Substitutions in a helical minibinder against a restriction enzyme from Metamycoplasma auris

The target was a type II restriction enzyme, a protein that cuts DNA, from Metamycoplasma auris; the chain below may be one domain of it.

Target sequence: MKMSSLIDYVLGIEVGLDSNSRKNRNGKKMEQLVEKYLVDSNFKKEVDFFTQMTTKKLIDIFKIDILNELPIKKFDFVIKYKKQIYAVECNYYKSGGSKVSEIVRSYKNLLDDLRKINNFHFLWITDGFGWIKEKNHLKDALLSIDNIFNLDDLEKKGILNILESIK

The site posed a mixed chemical problem. Greasy side chains, among them the target's Leu138, Leu142, Ile132, Phe129 and Trp131, lay beside lysines such as Lys135 and Lys139 and acids such as Asp127, Asp152 and Asp153. A binder had to bury nonpolar surface there while placing its charges sensibly. The starting minibinder laid its first helix across this surface, with a second helix alongside.

Starting design: MKKKKKKKKSGRKTRAEKLRKWIRMIESIYEYARKRGEVTEDFKKLIESLRKDFDKYLEEEKR

The predicted pose of the binder on its target:
């Protein structure tokens, strides 16, 4: 399995593609990478994982009533594995940005609410060179938010081991 | 007889594990840039500084 070539693929496409939608492309490419890792681990789309899932769809499909009391959210992925549900946000920070601290705060608040739900977990998959300039915000995130992983984690551990490590 | 220790308030071992992961994540970004030939001297200095800071933290934990 060639997980490192997926990272190369994303970077190569960004270099060789039209730059006028580059911001949206980085986010979409990160989602494509994560989906590739899921498919390579024999997860089936629309059976074992779902994309662009709103909390309303989560309530409908998984009958999680406490989500009615939360703000409407859309998760990049929802993974069903061994009777656990994993809501996933993924992003790639190509350059440093001022919005990182807001995202960290938003996910801290979200995680506090989601911890009340049995067999339901939040997972943040993030990477990108922008974290170098935002290293202290990354430190704050890791100190306050559980279940943060990057592409190196996906390459070395694999998605199954990552999911197994979350309790 | 088993103890399920959930994530509670701050604990030194838990903090050290999180800081080690922080360093590992930064190092992985550096290694990826190095393989691409995109490593700058600023990146090298940053990584060295982070390792020094973490070593000092571990030294203080032994107190």
């Amino acid at each position: 399995m060639k997980m490192s070539s997926l990272i190369d693929y994303v970077l190569g496409i960004e270099v060789g593609l039209d730059s006028n939608s580059r911001k949206n492309r980085n986010g979409k490419k990160m989602e494509q990478l994560v989906e590739k890792y899921l498919v390579d681990s024999n997860f089936k789309k629309e059976v074992d994982f779902f994309t662009q899932m709103t909390t309303k769809k989560l309530i409908d499909i998984f009958k999680i009533d406490i989500l009615n009391e939360l703000p409407i959210k859309k998760f990049d992925f929802v993974i069903k594995y061994k009777k656990q549900i994993y809501a996933v946000e993924c992003n790639y920070y190509k350059s440093g940005g001022s919005k990182v601290s807001e995202i960290v705060r938003s996910y801290k608040n979200l995680l506090d609410d989601l911890r009340k739900i049995n067999n339901f977990h939040f997972l943040w998959i993030t990477d990108g060179f922008g974290w170098i300039k935002e290293k202290n915000h990354l430190k704050d995130a890791l100190l306050s938010i559980d279940n943060i992983f990057n592409l190196d984690d996906l390459e070395k551990k694999g998605i199954l081991n990552i999911l197994e490590s979350i309790k | 007889m088993k103890k399920k220790k959930k994530k509670k308030k701050s604990g030194r071992k838990t903090r050290a594990e999180k800081l080690r992961k922080w360093i590992r994540m930064i190092e992985s970004i550096y290694e990826y840039a190095r393989k691409r030939g995109e490593v700058t001297e600023d990146f090298k200095k940053l990584i060295e500084s982070l390792r020094k800071d973490f070593d000092k933290y571990l030294e203080e934990e032994k107190r």

All structures, and all verdicts on whether a substitution strengthened, weakened or preserved binding, were computed, not measured. Each step was compared with the best design so far, called the template; at first this was the starting design.

The first step was p.Lys21Arg, on the binder's first helix. Lys21 lay against the target's Leu142 and hydrogen-bonded to the backbone of Ile148. Against the target, the variant was predicted to perform on par with the template, which stayed as it was. Arg21 kept the hydrogen bond, touched Phe149 instead of Leu142 and formed a salt bridge with Asp153, but also sat near the like-charged Lys157. These gains and losses may have offset one another.

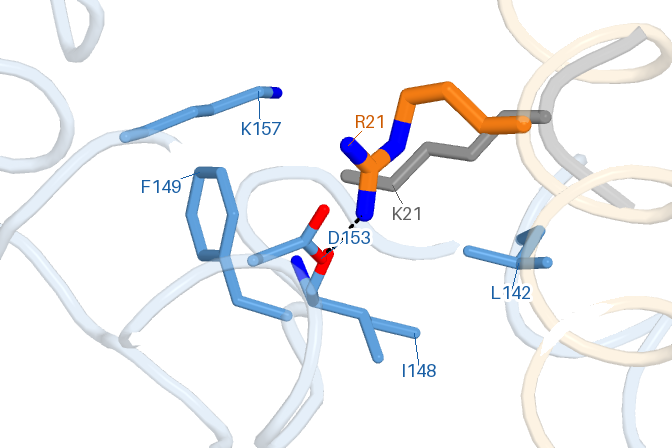
Close-up of p.Lys21Arg, with the old side chain in gray, the new one in orange and the target's Leu142, Ile148, Phe149, Asp153 and Lys157 in blue. Each close-up shows one of several predicted models, with close polar atoms joined by dashes; the discussion ignores those that don't recur across predictions.

Next came p.Ile29Phe, further along the same helix, where Ile29 packed against the target's Phe129 and Ile132. For p.Ile29Phe, binding was predicted to deteriorate versus the template, so Ile29 was kept. Phe29 reached Trp131 as well, but the binder's Ile26 lost its contact with Ile132, and its Tyr32 lost a hydrogen bond to the backbone of Ile7. The larger ring probably disturbed its neighbors.

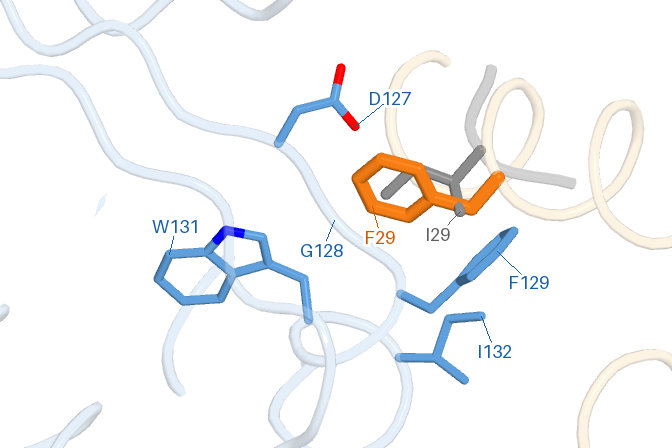
Close-up of p.Ile29Phe beside the target's Asp127, Gly128, Phe129, Trp131 and Ile132.

The following step, p.Ala33Ile, enlarged a small residue that rested on the target's Phe129. The substitution was predicted to be unfavorable for binding, and Ala33 remained in the template. The modelled position of Ile33 was too uncertain for its contacts to be read. Its extra bulk may have been hard to fit beside Phe129.

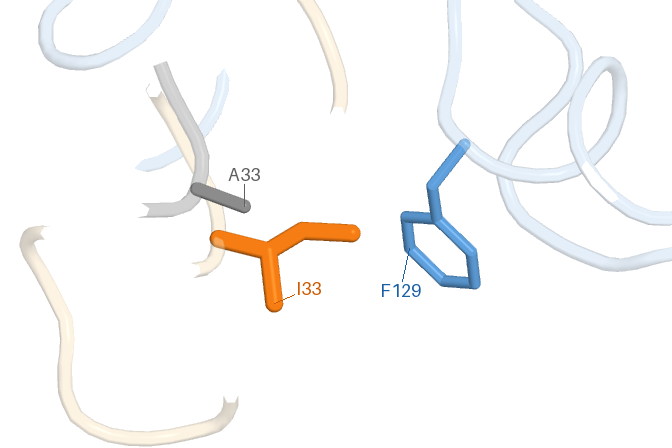
Close-up of p.Ala33Ile beside the target's Phe129.

Attention then moved to Met25, in the middle of the first helix, which nestled among the target's Leu138, Leu142 and Asn150. The step was p.Met25Asn. Relative to the template, it was predicted to be strongly detrimental to binding the target, and it was dropped. No reliable placement emerged for Asn25. A short, polar side chain was likely a poor substitute for a long, nonpolar one next to two leucines.

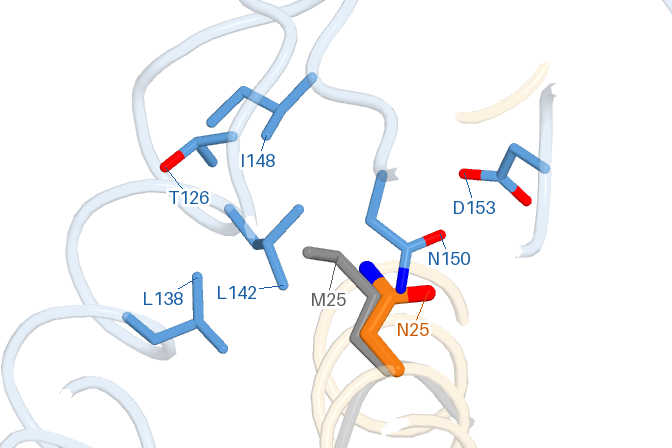
Close-up of p.Met25Asn, laid onto the earlier design's pose, with the target's Thr126, Leu138, Leu142, Ile148, Asn150 and Asp153.

At the same position, p.Met25Leu replaced those methionine contacts with a side chain that was still nonpolar, but shorter and branched. Grafting it onto the template was predicted to loosen the grip on the target, so Met25 stayed. The pose of Leu25 was again unclear. Greasiness alone was apparently not enough; the length of methionine may have mattered too.

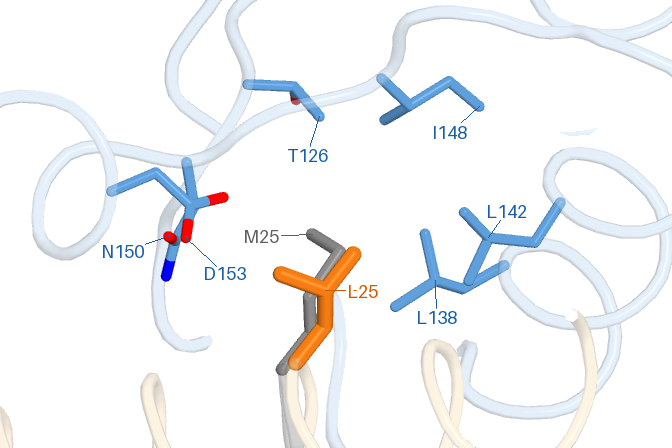
Close-up of p.Met25Leu with the target's Thr126, Leu138, Leu142, Ile148, Asn150 and Asp153.

The step after that, p.Lys7Glu, reversed a charge in the binder's leading loop, where Lys7 had no steady contact with the target. With this substitution introduced, steady binding was predicted, and the template did not change. Glu7 made no lasting contact either, which probably explains why even a reversed charge mattered little.

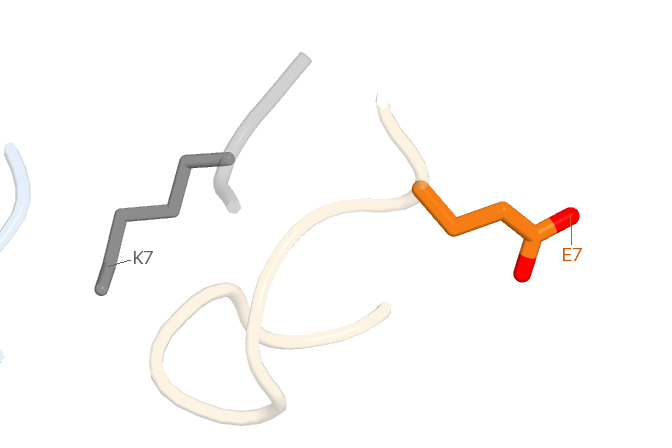
Close-up of p.Lys7Glu, the old binder laid onto the new pose, with no target residue close enough to be drawn.

Then p.Met25Gln returned to the pocket formed by the target's Leu138, Leu142 and Asn150, with a side chain about as long as methionine but polar. Against the target, this variant was predicted to perform worse than the template, which kept Met25. The model could not place Gln25 with confidence. Length without nonpolar character seemed insufficient here.

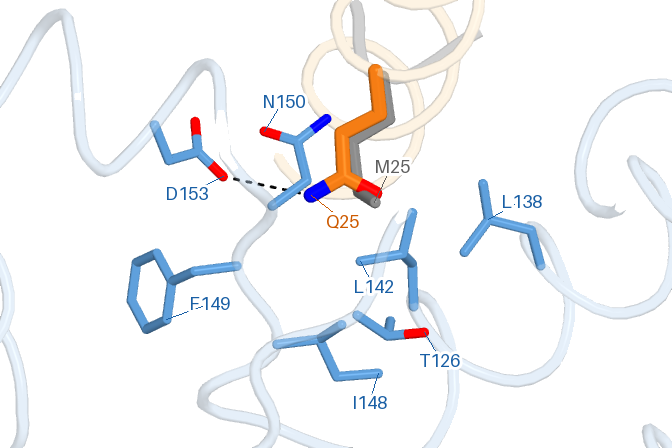
Close-up of p.Met25Gln with the target's Thr126, Leu138, Leu142, Ile148, Phe149, Asn150 and Asp153.

Lys7, free of steady target contacts, was next exchanged for another positive residue in p.Lys7Arg. Binding was predicted to hold steady versus the template, and Lys7 was retained. Arg7 also stayed clear of the target, so little change would be expected.

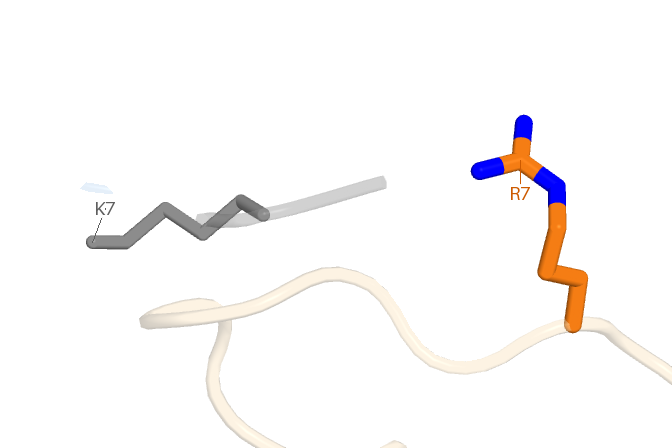
Close-up of p.Lys7Arg, the old binder laid onto the new pose, with no target residue close enough to be drawn.

On the second helix, p.Phe43Asp removed an aromatic ring that packed against the target's Ile132. The substitution was predicted to be favorable for binding, and Asp43 entered the template. It touched Phe129 instead, while the binder's Tyr32 lost its hydrogen bonds to Asp8 and the backbone of Ile7, and its contact with Phe129. These contacts do not explain the gain.

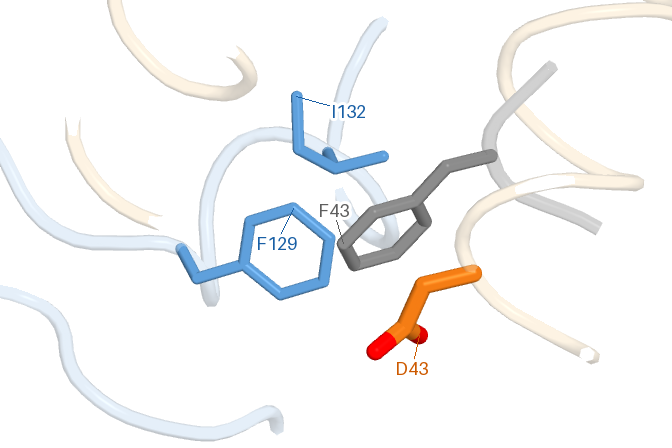
Close-up of p.Phe43Asp beside the target's Phe129 and Ile132.

Two substitutions came together in the next step, p.Lys18Arg and p.Tyr57Val. Lys18, on the first helix, packed against the target's Leu143; Tyr57, on the second, only grazed Lys135. Relative to the template, the pair was predicted to be beneficial for binding the target, and both were carried forward. Arg18 packed on Leu142 and Leu143, hydrogen-bonded to the backbone of Leu142 and formed a salt bridge with Asp146, while Val57 had no steady contact. The new salt bridge may have helped, but the binder also shifted in its pose, and the two effects were never separated.

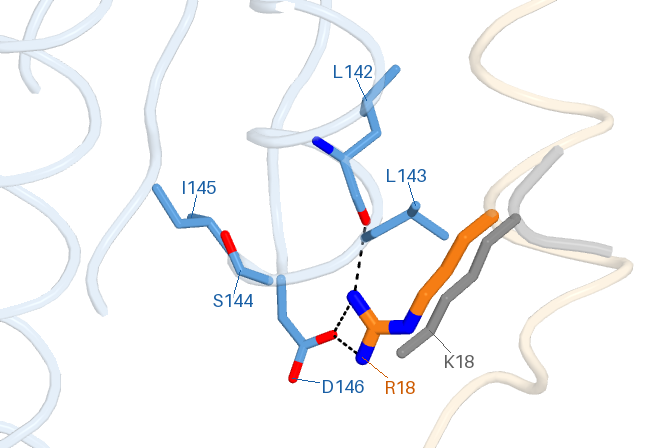
Close-up of p.Lys18Arg with the target's Leu142, Leu143, Ser144, Ile145 and Asp146.

The step p.Asp53Glu lengthened an acid on the second helix that had no steady target contact. Grafting it onto the template was predicted to improve the grip on the target, and Glu53 was kept. It formed a salt bridge with Lys135, probably because the longer side chain could bring the same negative charge within reach.

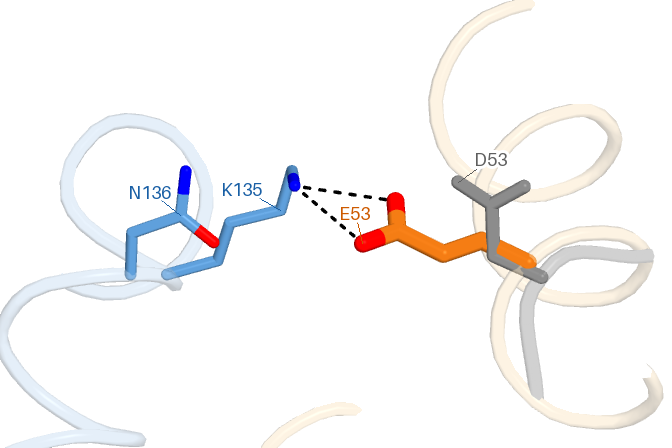
Close-up of p.Asp53Glu beside the target's Lys135 and Asn136.

Another pair followed, p.Ile29Trp with p.Tyr32Arg. In the updated template, Ile29 packed on the target's Phe129, Trp131 and Ile132, and Tyr32 on Ile7 and Leu11. With both introduced, looser binding was predicted, and neither was adopted. Arg32 gained salt bridges with Asp127 and Asp152, and Trp29 hydrogen-bonded to Asp127, but Trp29 gave up Phe129 and Ile132, and the binder's Lys21 lost its salt bridge with Asp153. The new polar contacts perhaps did not repay the lost ones; the pair does not show which substitution did the harm.

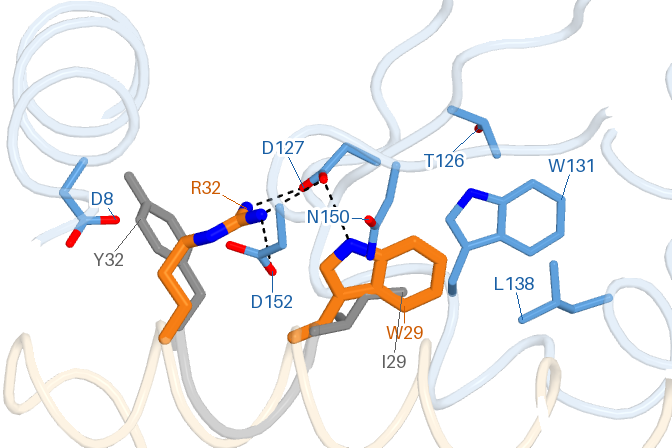
Close-up of p.Ile29Trp and p.Tyr32Arg with the target's Asp8, Thr126, Asp127, Trp131, Leu138, Asn150 and Asp152.

In p.Lys44Tyr, a second-helix lysine without steady target contacts became aromatic. Against the target, the variant was predicted to perform worse than the template, so Lys44 stayed. Tyr44 made no steady contact either, and the interface offers no explanation.

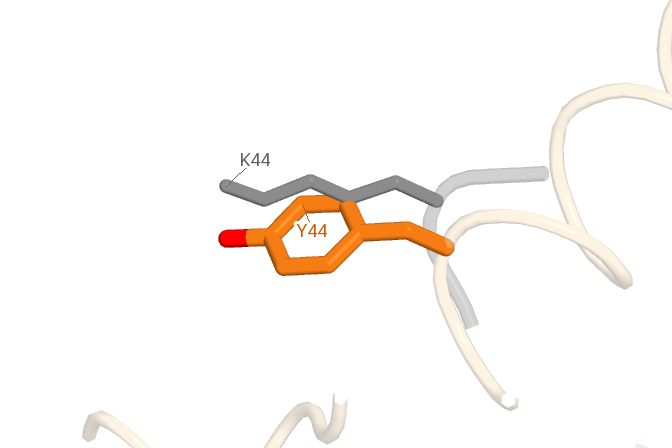
Close-up of p.Lys44Tyr, with no target residue close enough to be drawn.

The next step joined p.Ile26Met to p.Tyr32Arg. Ile26 packed on the target's Ile132, Lys135 and Leu138, and Tyr32 on Ile7 and Leu11. Binding was predicted to deteriorate versus the template, and both were left out. Met26 added a contact with Trp131, and Arg32 again formed salt bridges with Asp127 and Asp152. However, the binder's Glu53 lost its salt bridge with Lys135, which may have contributed; the blame cannot be divided.

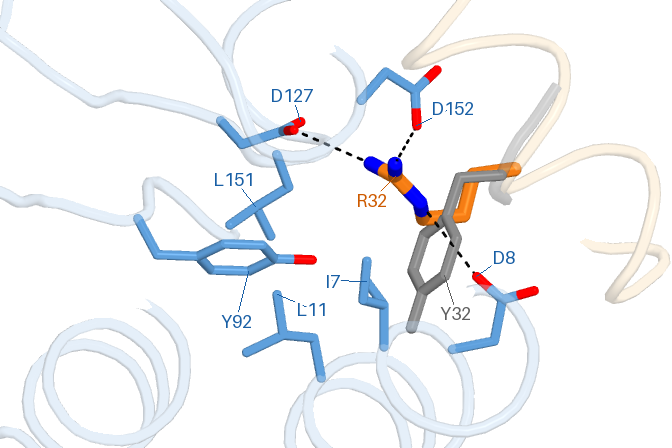
Close-up of p.Tyr32Arg from this pair, with the target's Ile7, Asp8, Leu11, Tyr92, Asp127, Leu151 and Asp152.

Then p.Ile26Met was paired with p.Ser28Tyr. Ile26 had the contacts just described, while Ser28 hydrogen-bonded to the target's Asn150 and packed on Asp152. Together they were predicted to be strongly unfavorable for binding, and the template was unchanged. Tyr28 still touched Asp152 but lost the hydrogen bond to Asn150, and Glu53 again lost Lys135. A bulky ring may have suited this spot poorly, though Met26 could share the fault.

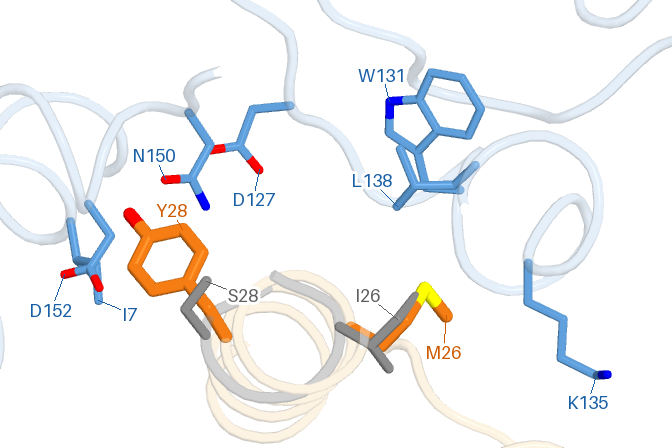
Close-up of p.Ile26Met and p.Ser28Tyr with the target's Ile7, Asp127, Trp131, Lys135, Leu138, Asn150 and Asp152.

The step p.Ile29Trp tested tryptophan alone, in place of the isoleucine that packed on the target's Phe129, Trp131 and Ile132. Relative to the template, it was predicted to be strongly detrimental to binding the target, and Ile29 stayed. Trp29 kept Phe129 and Ile132 but lost Trp131. As with phenylalanine, the side chain was probably too large.

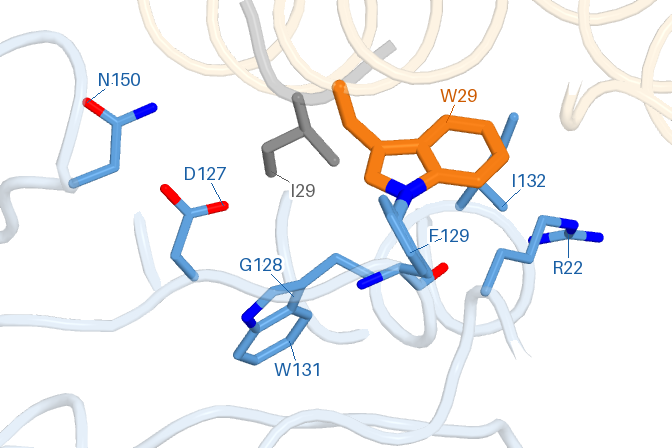
Close-up of p.Ile29Trp with the target's Arg22, Asp127, Gly128, Phe129, Trp131, Ile132 and Asn150.

The last step combined p.Lys2Gly, in the leading loop away from any steady target contact, with p.Ile29Asp, at the same nonpolar site. Grafting the pair onto the template was predicted to loosen the grip on the target greatly, and neither was kept. Asp29 hydrogen-bonded to Asn150 but lost all three nonpolar contacts and lay near the like-charged Asp127. That probably accounts for much of the loss, although Lys2Gly was not tested separately.

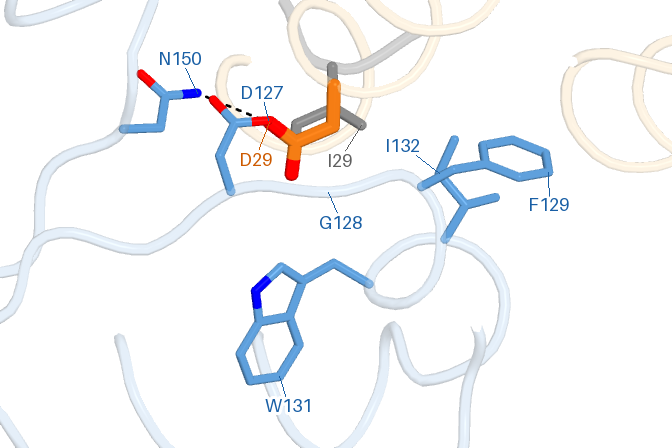
Close-up of p.Ile29Asp with the target's Asp127, Gly128, Phe129, Trp131, Ile132 and Asn150.

The overall best design was therefore the template carrying p.Lys18Arg, p.Phe43Asp, p.Asp53Glu and p.Tyr57Val, predicted to bind far better than the starting design.

Final design: MKKKKKKKKSGRKTRAERLRKWIRMIESIYEYARKRGEVTEDDKKLIESLRKEFDKVLEEEKR

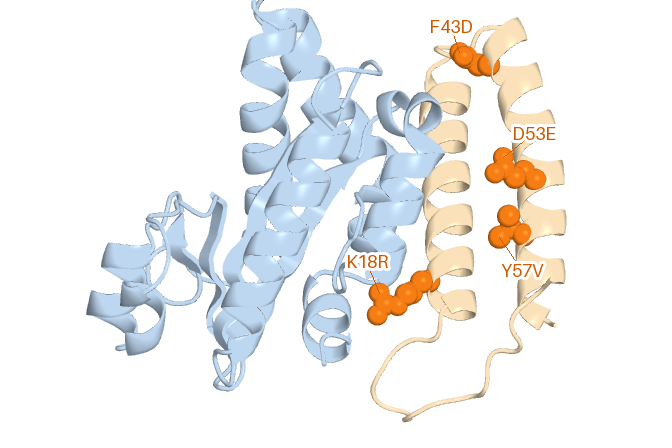
The whole final complex, with the target in pale blue, the binder in pale orange and the side chains that differ from the start as orange spheres.

What the predictions favor for this target is a first helix with a nonpolar core. Position 25 wants methionine, long and nonpolar, against Leu138, Leu142 and Asn150; leucine, glutamine and asparagine all fell short. Position 29 wants isoleucine against Phe129, Trp131 and Ile132, not a larger aromatic ring and probably not an acid. Position 33 favors small alanine over isoleucine. At the edges, charge should meet its opposite: glutamate at 53 suits Lys135, arginine at 18 may suit Asp146, and either lysine or arginine serves at 21. Aspartate is favored over phenylalanine at 43, for reasons the contacts leave open. Ile26, Ser28 and Tyr32 are best left alone for now, since their replacements failed only in combinations. Lys7, out in the loop, tolerates change, but Lys44 shows that a position without contacts is not always free to vary. Above all, avoid oversized or polar side chains in the nonpolar core, and do not count on new salt bridges to make up for what is lost elsewhere.